# Designing a minibinder against a PhnB-like protein

The target is a bacterial PhnB-like domain-containing protein.

Target sequence: MQGFPKVKTCLWFDDQALPAAEFYCSLIPDSRIDNVGRYPEGNGMAEPGKVLIVEFTLAGTPYQGLNGGPHFMLDEAVSISVSTQDQAETDRLWDALTADGGEESQCGWLKDRFGLSWQIVPKRSVELLSGPKAAQVWPALMQMRKIDIAALEAAAG

Starting binder sequence: SKRDEIFEEIAKELKKDIKKAVKDGDYLAFYLLMMAAMALLASAKNPKIKKKLKKLMEDGVEALKKN

All structures and binding outcomes here are computer predictions, not measurements.

## Contacts along binder helices 2 and 3

What does L64F do to the starting design, our first reference? Binder L64, on helix 3, rests against target A134 and A135. The change is predicted to weaken binding, so leucine stays. The variant cannot be placed reliably on the target, which leaves crowding by the larger ring as only a guess.

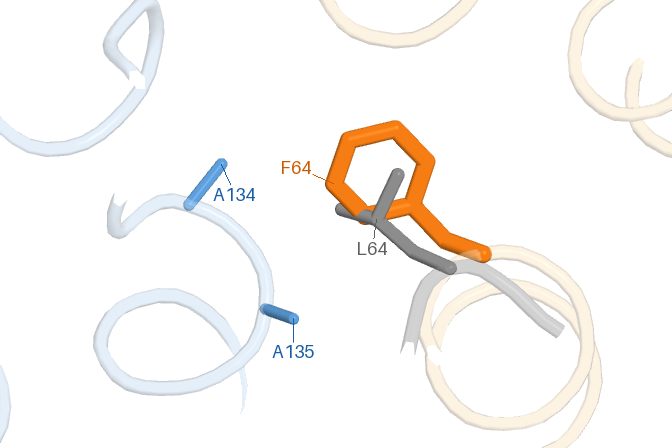
L64F beside target A134 and A135, with the old side chain in gray, the new one in orange and target residues in blue. Dashes in these pictures mark polar contacts in a single prediction; the text follows the consensus of the predictions, so the two can differ.

How does A42I fare on helix 2, where the binder's alanine touches W109 in a target strand? Predicted affinity increases, and this variant becomes the reference. Isoleucine keeps W109 and reaches target Q106, probably filling space that alanine leaves empty. Elsewhere, binder F30 gains target A134, and binder M35 meets target W138 as binder M38 loses it.

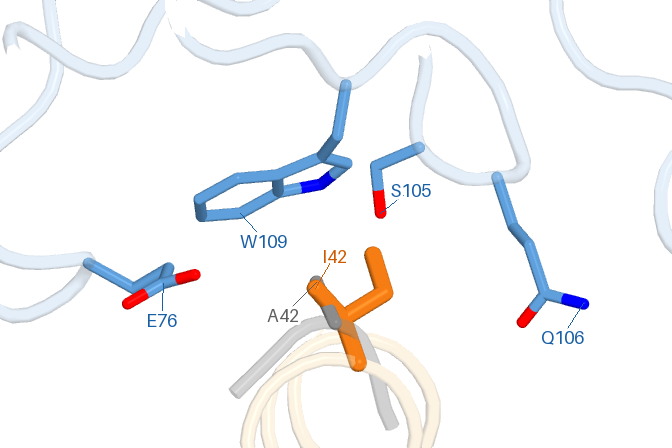
A42I with target E76, S105, Q106 and W109.

Binder M34 lies against W138 on a target helix, so what follows from M34F? Predicted affinity decreases sharply, and methionine is kept. Phenylalanine still touches W138, so the contacts do not explain the loss. A flexible chain may fit the tryptophan in a way that a rigid ring cannot.

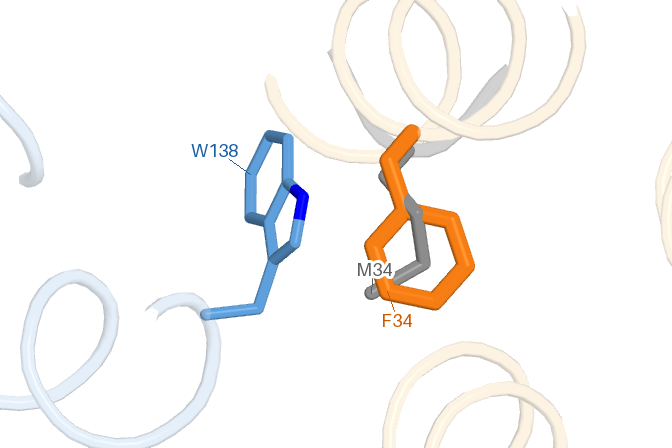
M34F beside target W138.

What about F30I, a helical turn away, where the binder's ring meets target A134 and W138? This step is predicted to diminish binding greatly and is dropped. Isoleucine makes no lasting target contact, and binder K65 loses target A135. The shorter, branched side chain appears unable to cover the same surface.

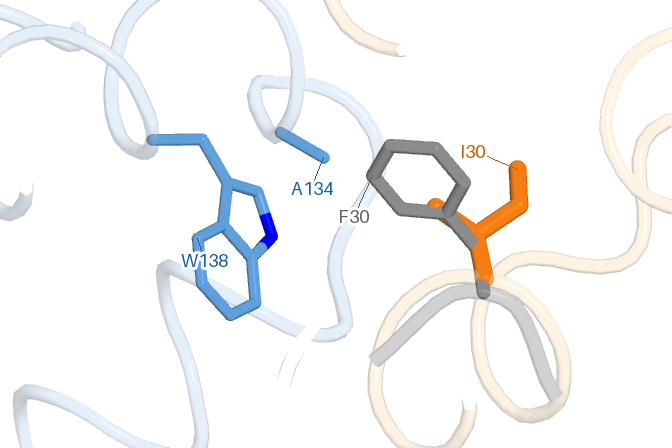
F30I with target A134 and W138.

Does L28V matter, given that binder L28 only grazes target S130? Predicted binding is about the same, and the reference keeps leucine. Valine brushes S130 just as lightly, which suggests that this helix 2 position contributes little with either side chain.

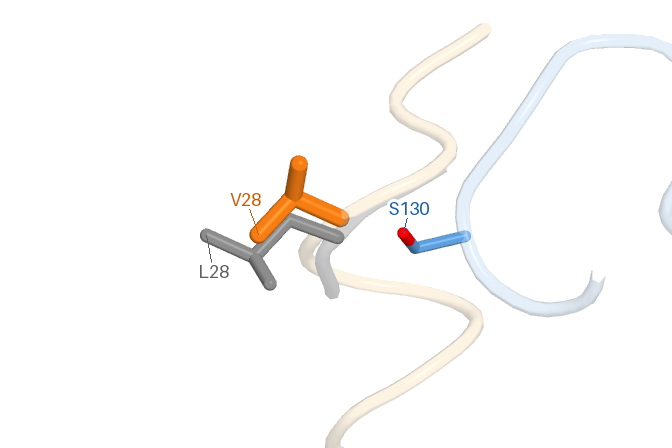
L28V near target S130.

How does F30Y compare with the binder's phenylalanine against target A134 and W138? It is predicted to weaken binding substantially, so F30 remains. Tyrosine touches the same residues, leaving no explanation in the contacts. One possibility is that its hydroxyl is shielded from water without finding a hydrogen-bond partner.

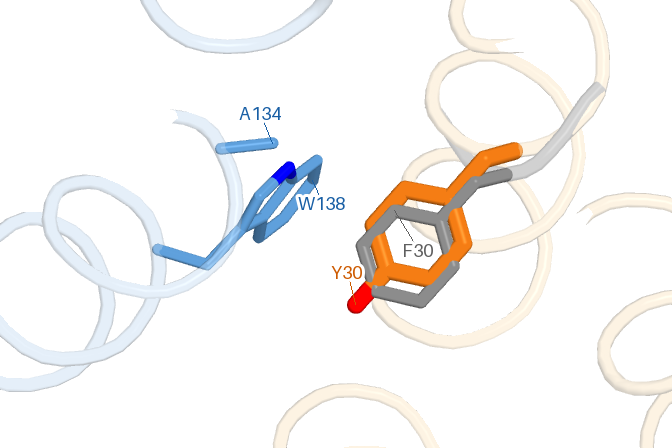
F30Y with target A134 and W138.

On helix 3, what comes of V61S, where the binder's valine sits against target A135 and P139? Predicted affinity decreases, and valine stays. Serine holds on to P139 but loses A135, while binder Y31 loses target V126. A small polar residue is probably a poorer match for this nonpolar stretch of target helix.

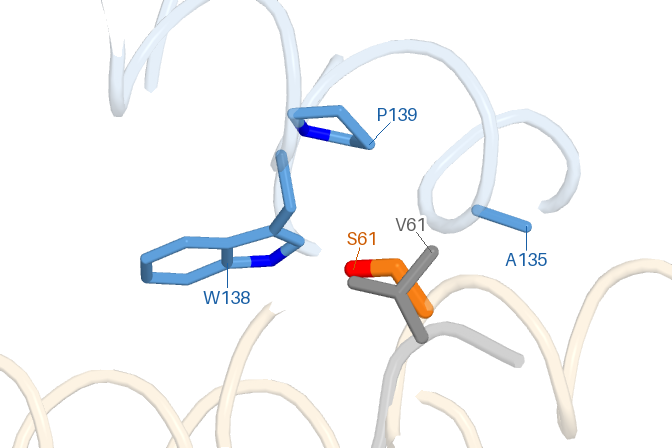
V61S with target A135, W138 and P139.

## Around target C107 and E76

What happens with M38Y, at the helix 2 position where methionine contacts the target loop residue C107? Predicted affinity falls steeply, and the reference stands. Tyrosine hydrogen-bonds to target S105 and the Q106 backbone and lies against Q106, C107 and W109, while binder I42 gains target E76. However, binder F30 loses target A134 and binder M57 loses target W138. The bulky ring may shift the binder off the target helix, at a cost the new hydrogen bonds do not repay.

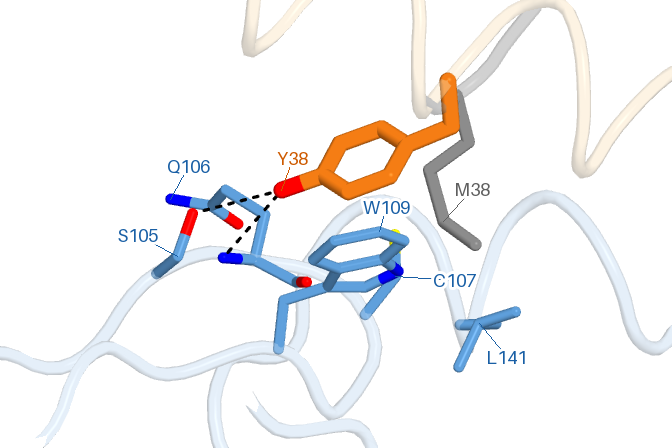
M38Y among target S105, Q106, C107, W109 and L141.

Binder S43, toward the end of helix 2, has no consistent target contact in the reference, so what does S43M do? It is predicted to boost binding and is carried forward with A42I. Methionine reaches E76 in a target loop, and binder K45 forms a salt bridge with that glutamate. The larger nonpolar side chain, the charge pair or both could account for the gain.

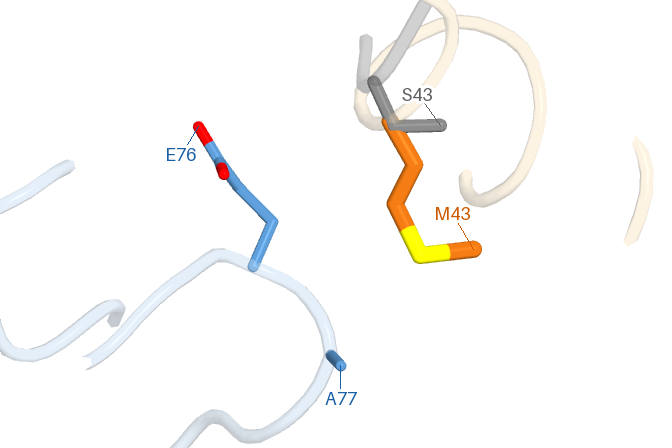
S43M beside target E76 and A77.

What is the effect of M38P, which replaces the binder methionine next to target C107? The change is predicted to weaken binding severely and is discarded. No dependable model of the complex emerges. Proline lacks the backbone hydrogen needed for helical hydrogen bonding, so it plausibly distorts helix 2.

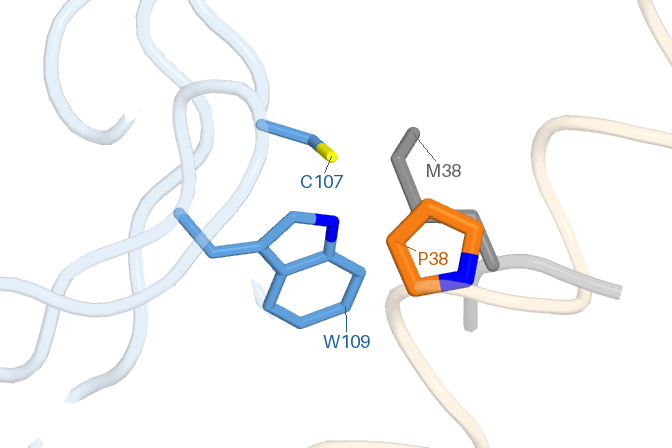
M38P with target C107 and W109.

And how does M38V fare at that same contact with target C107? Predicted affinity increases, and V38 joins I42 and M43 in the reference. Valine keeps C107 and also touches target W138. A compact hydrophobic group seems to fit between these residues without disturbing its neighbors.

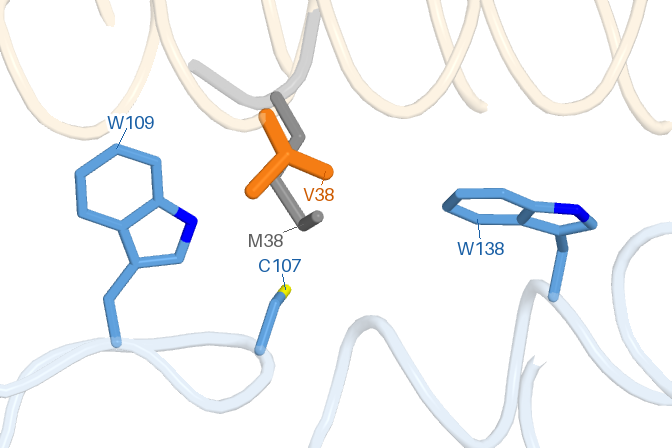
M38V with target C107, W109 and W138.

## Around target W138

What does M57Y do on helix 3, where the binder's methionine lies against target W138 and M142? It is predicted to diminish binding greatly, so M57 stays. Tyrosine keeps both contacts and hydrogen-bonds to the backbone of both residues, and binder L41 gains M142. Yet binder F30 loses target A134, and binder V38 loses W138. As with M38Y, making room for the ring may spoil the fit elsewhere.

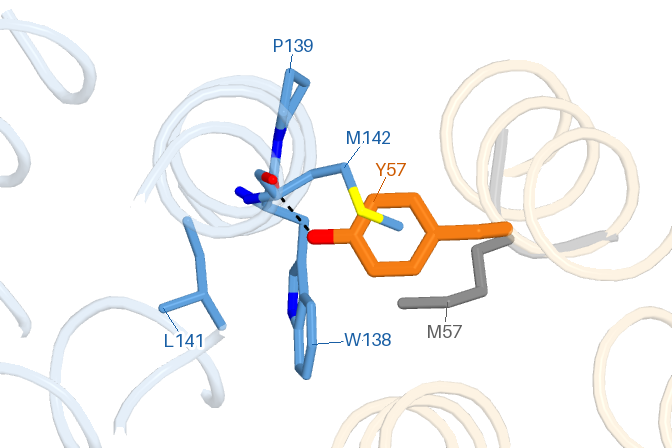
M57Y with target W138, P139, L141 and M142.

How does the interface respond to M35D, which puts a negative charge where binder M35 touches target W138? Predicted affinity hardly moves, and the reference is unchanged. Aspartate only skims W138. The methionine contact thus appears dispensable, perhaps because this position is open enough for a charged group to stay in water.

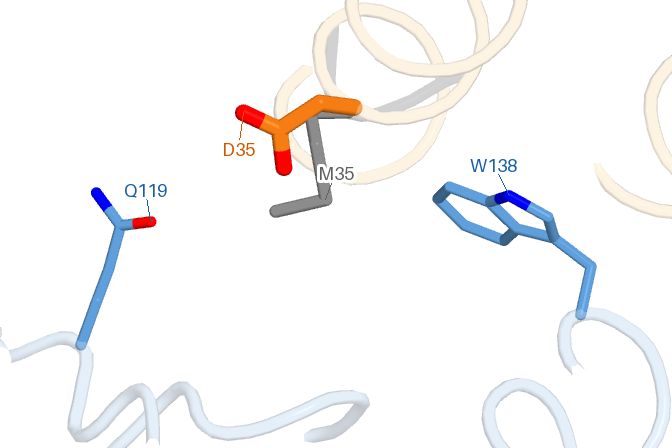
M35D with target Q119 and W138.

What does F30Y do now that the reference carries V38 and M43, with binder F30 still against target A134 and W138? Predicted affinity decreases, though less steeply than before, and phenylalanine is retained. Tyrosine again keeps both contacts. A loss in both backgrounds supports the inference that the hydroxyl is unwelcome here.

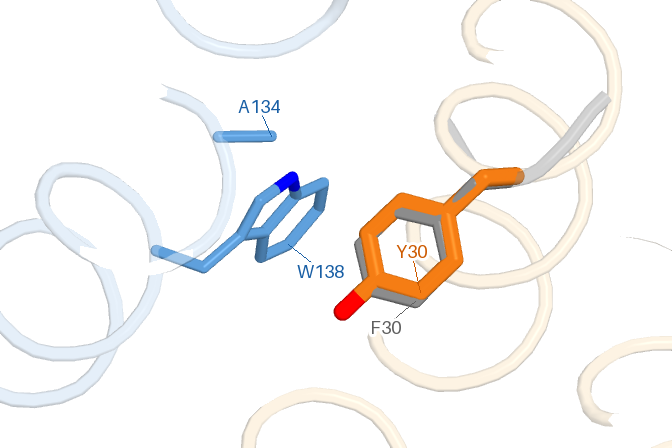
F30Y beside target A134 and W138.

Binder V38 touches target C107 and W138, so how does V38N compare? This step is predicted to weaken binding markedly, and valine stays. Asparagine keeps only C107. Binder Y27 gains target S130, but binder F30 loses target A134 and binder M57 loses W138. Since asparagine is close to valine in size, the site likely needs nonpolar character as well as compactness.

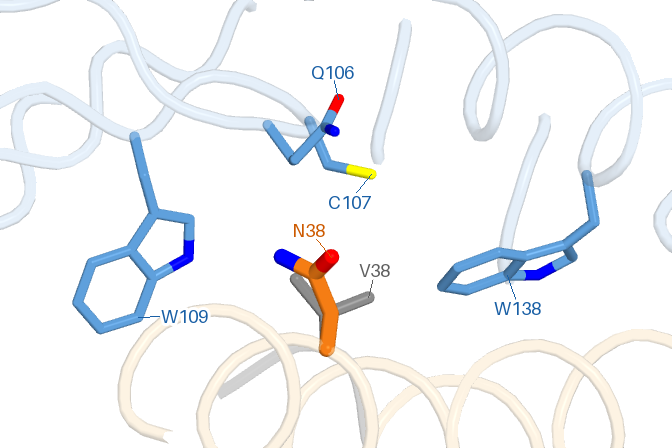
V38N with target Q106, C107, W109 and W138.

## The rim of the interface and binder helix 1

Does A11L have an effect on helix 1, where the binder's alanine makes no sustained contact with the target? Predicted binding stays level, and the change is not adopted. Leucine does not engage the target either, so its extra bulk presumably has nothing to add to the interface.

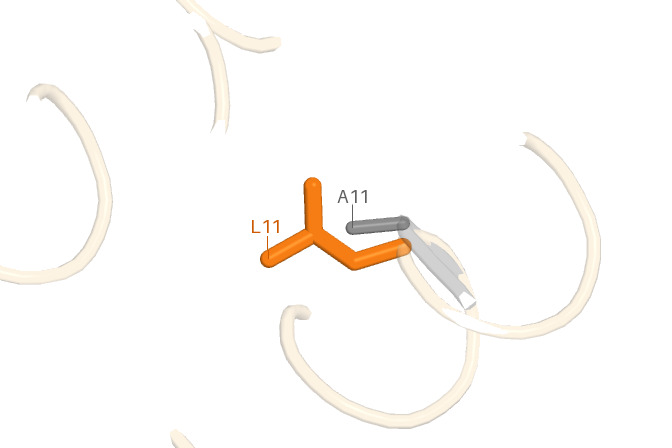
A11L on the binder, with no target residue close enough to be drawn.

What follows when Y27F removes the hydroxyl from the binder ring that rests on target loop residues G131 and P132? Predicted affinity is essentially unchanged, and Y27 is kept. Phenylalanine makes the same contacts, suggesting that the ring does the work. Unlike position 30, this site seems indifferent to a hydroxyl.

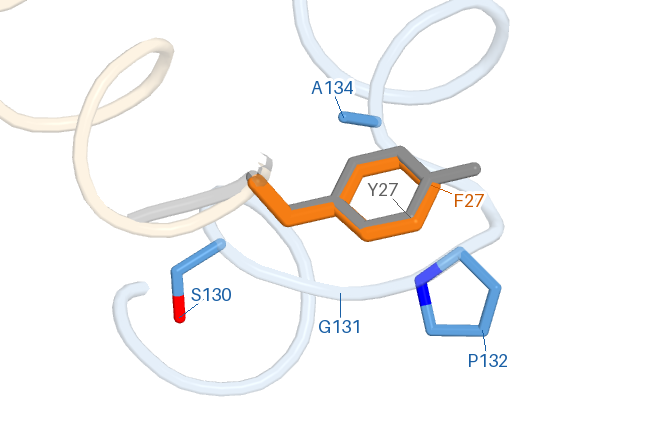
Y27F with target S130, G131, P132 and A134.

How does L28V behave in the present reference, where binder L28 still makes only glancing contact with target S130? Once more, predicted binding holds steady and leucine remains. Valine's contact is equally faint, as would be expected of a position at the edge of the site.

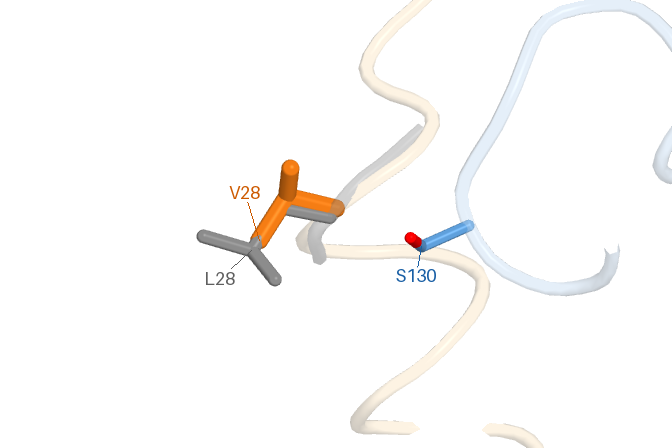
L28V beside target S130.

What about M43I, where the binder's methionine now only brushes target E76 and A77? The change leaves predicted affinity about where it is, so M43 stays. Isoleucine settles against E76. Together with S43M, this suggests that a larger nonpolar side chain helps here and that its exact shape matters little.

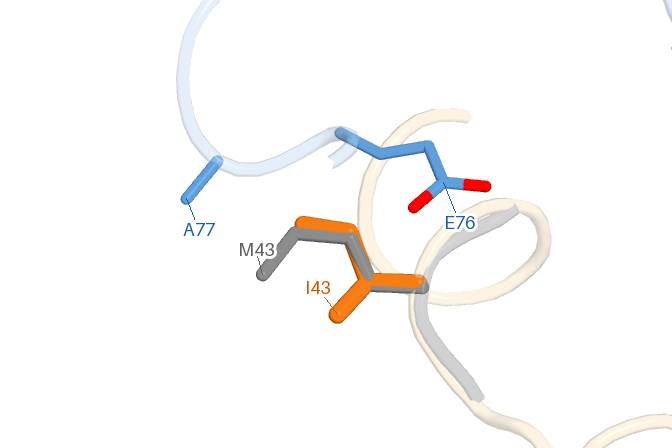
M43I with target E76 and A77.

## The whole interface

The best design overall carries M38V/A42I/S43M. It is predicted to bind far more strongly than the starting design, and its interface is modelled with confidence.

Final binder sequence: SKRDEIFEEIAKELKKDIKKAVKDGDYLAFYLLMMAAVALLIMAKNPKIKKKLKKLMEDGVEALKKN

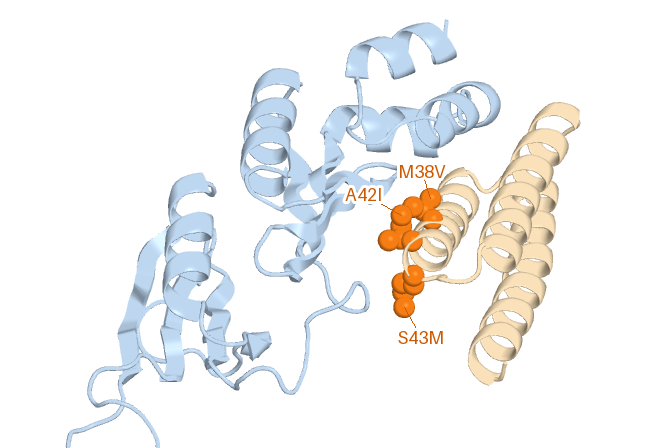
The final complex, with the target in pale blue, the binder in pale orange and the M38V/A42I/S43M side chains as orange spheres.

The predictions favor a largely hydrophobic face on binder helices 2 and 3, centered on target W138. Around that tryptophan, they prefer phenylalanine at binder position 30, flexible methionines at 34 and 57, and a compact, nonpolar valine at 38, which also meets target C107. Along the same target helix, V61 and L64 cover A134, A135 and P139 between them. Toward the target strands, isoleucine at 42 suits Q106 and W109 better than alanine does, and either methionine or isoleucine serves at 43, near target E76.

Either tyrosine or phenylalanine suits binder position 27, and positions 11, 28 and 35 tolerate the changes tried. Binder Y31, A39 and K65 also touch the target, but their preferences are untested.

The predictions disfavor aromatic replacements at 34, 38, 57 and 64, polar residues at 38 and 61, proline at 38, and either losing the ring or adding a hydroxyl at 30. Above all, they favor preserving the close nonpolar fit around target W138 over gaining hydrogen bonds at its expense.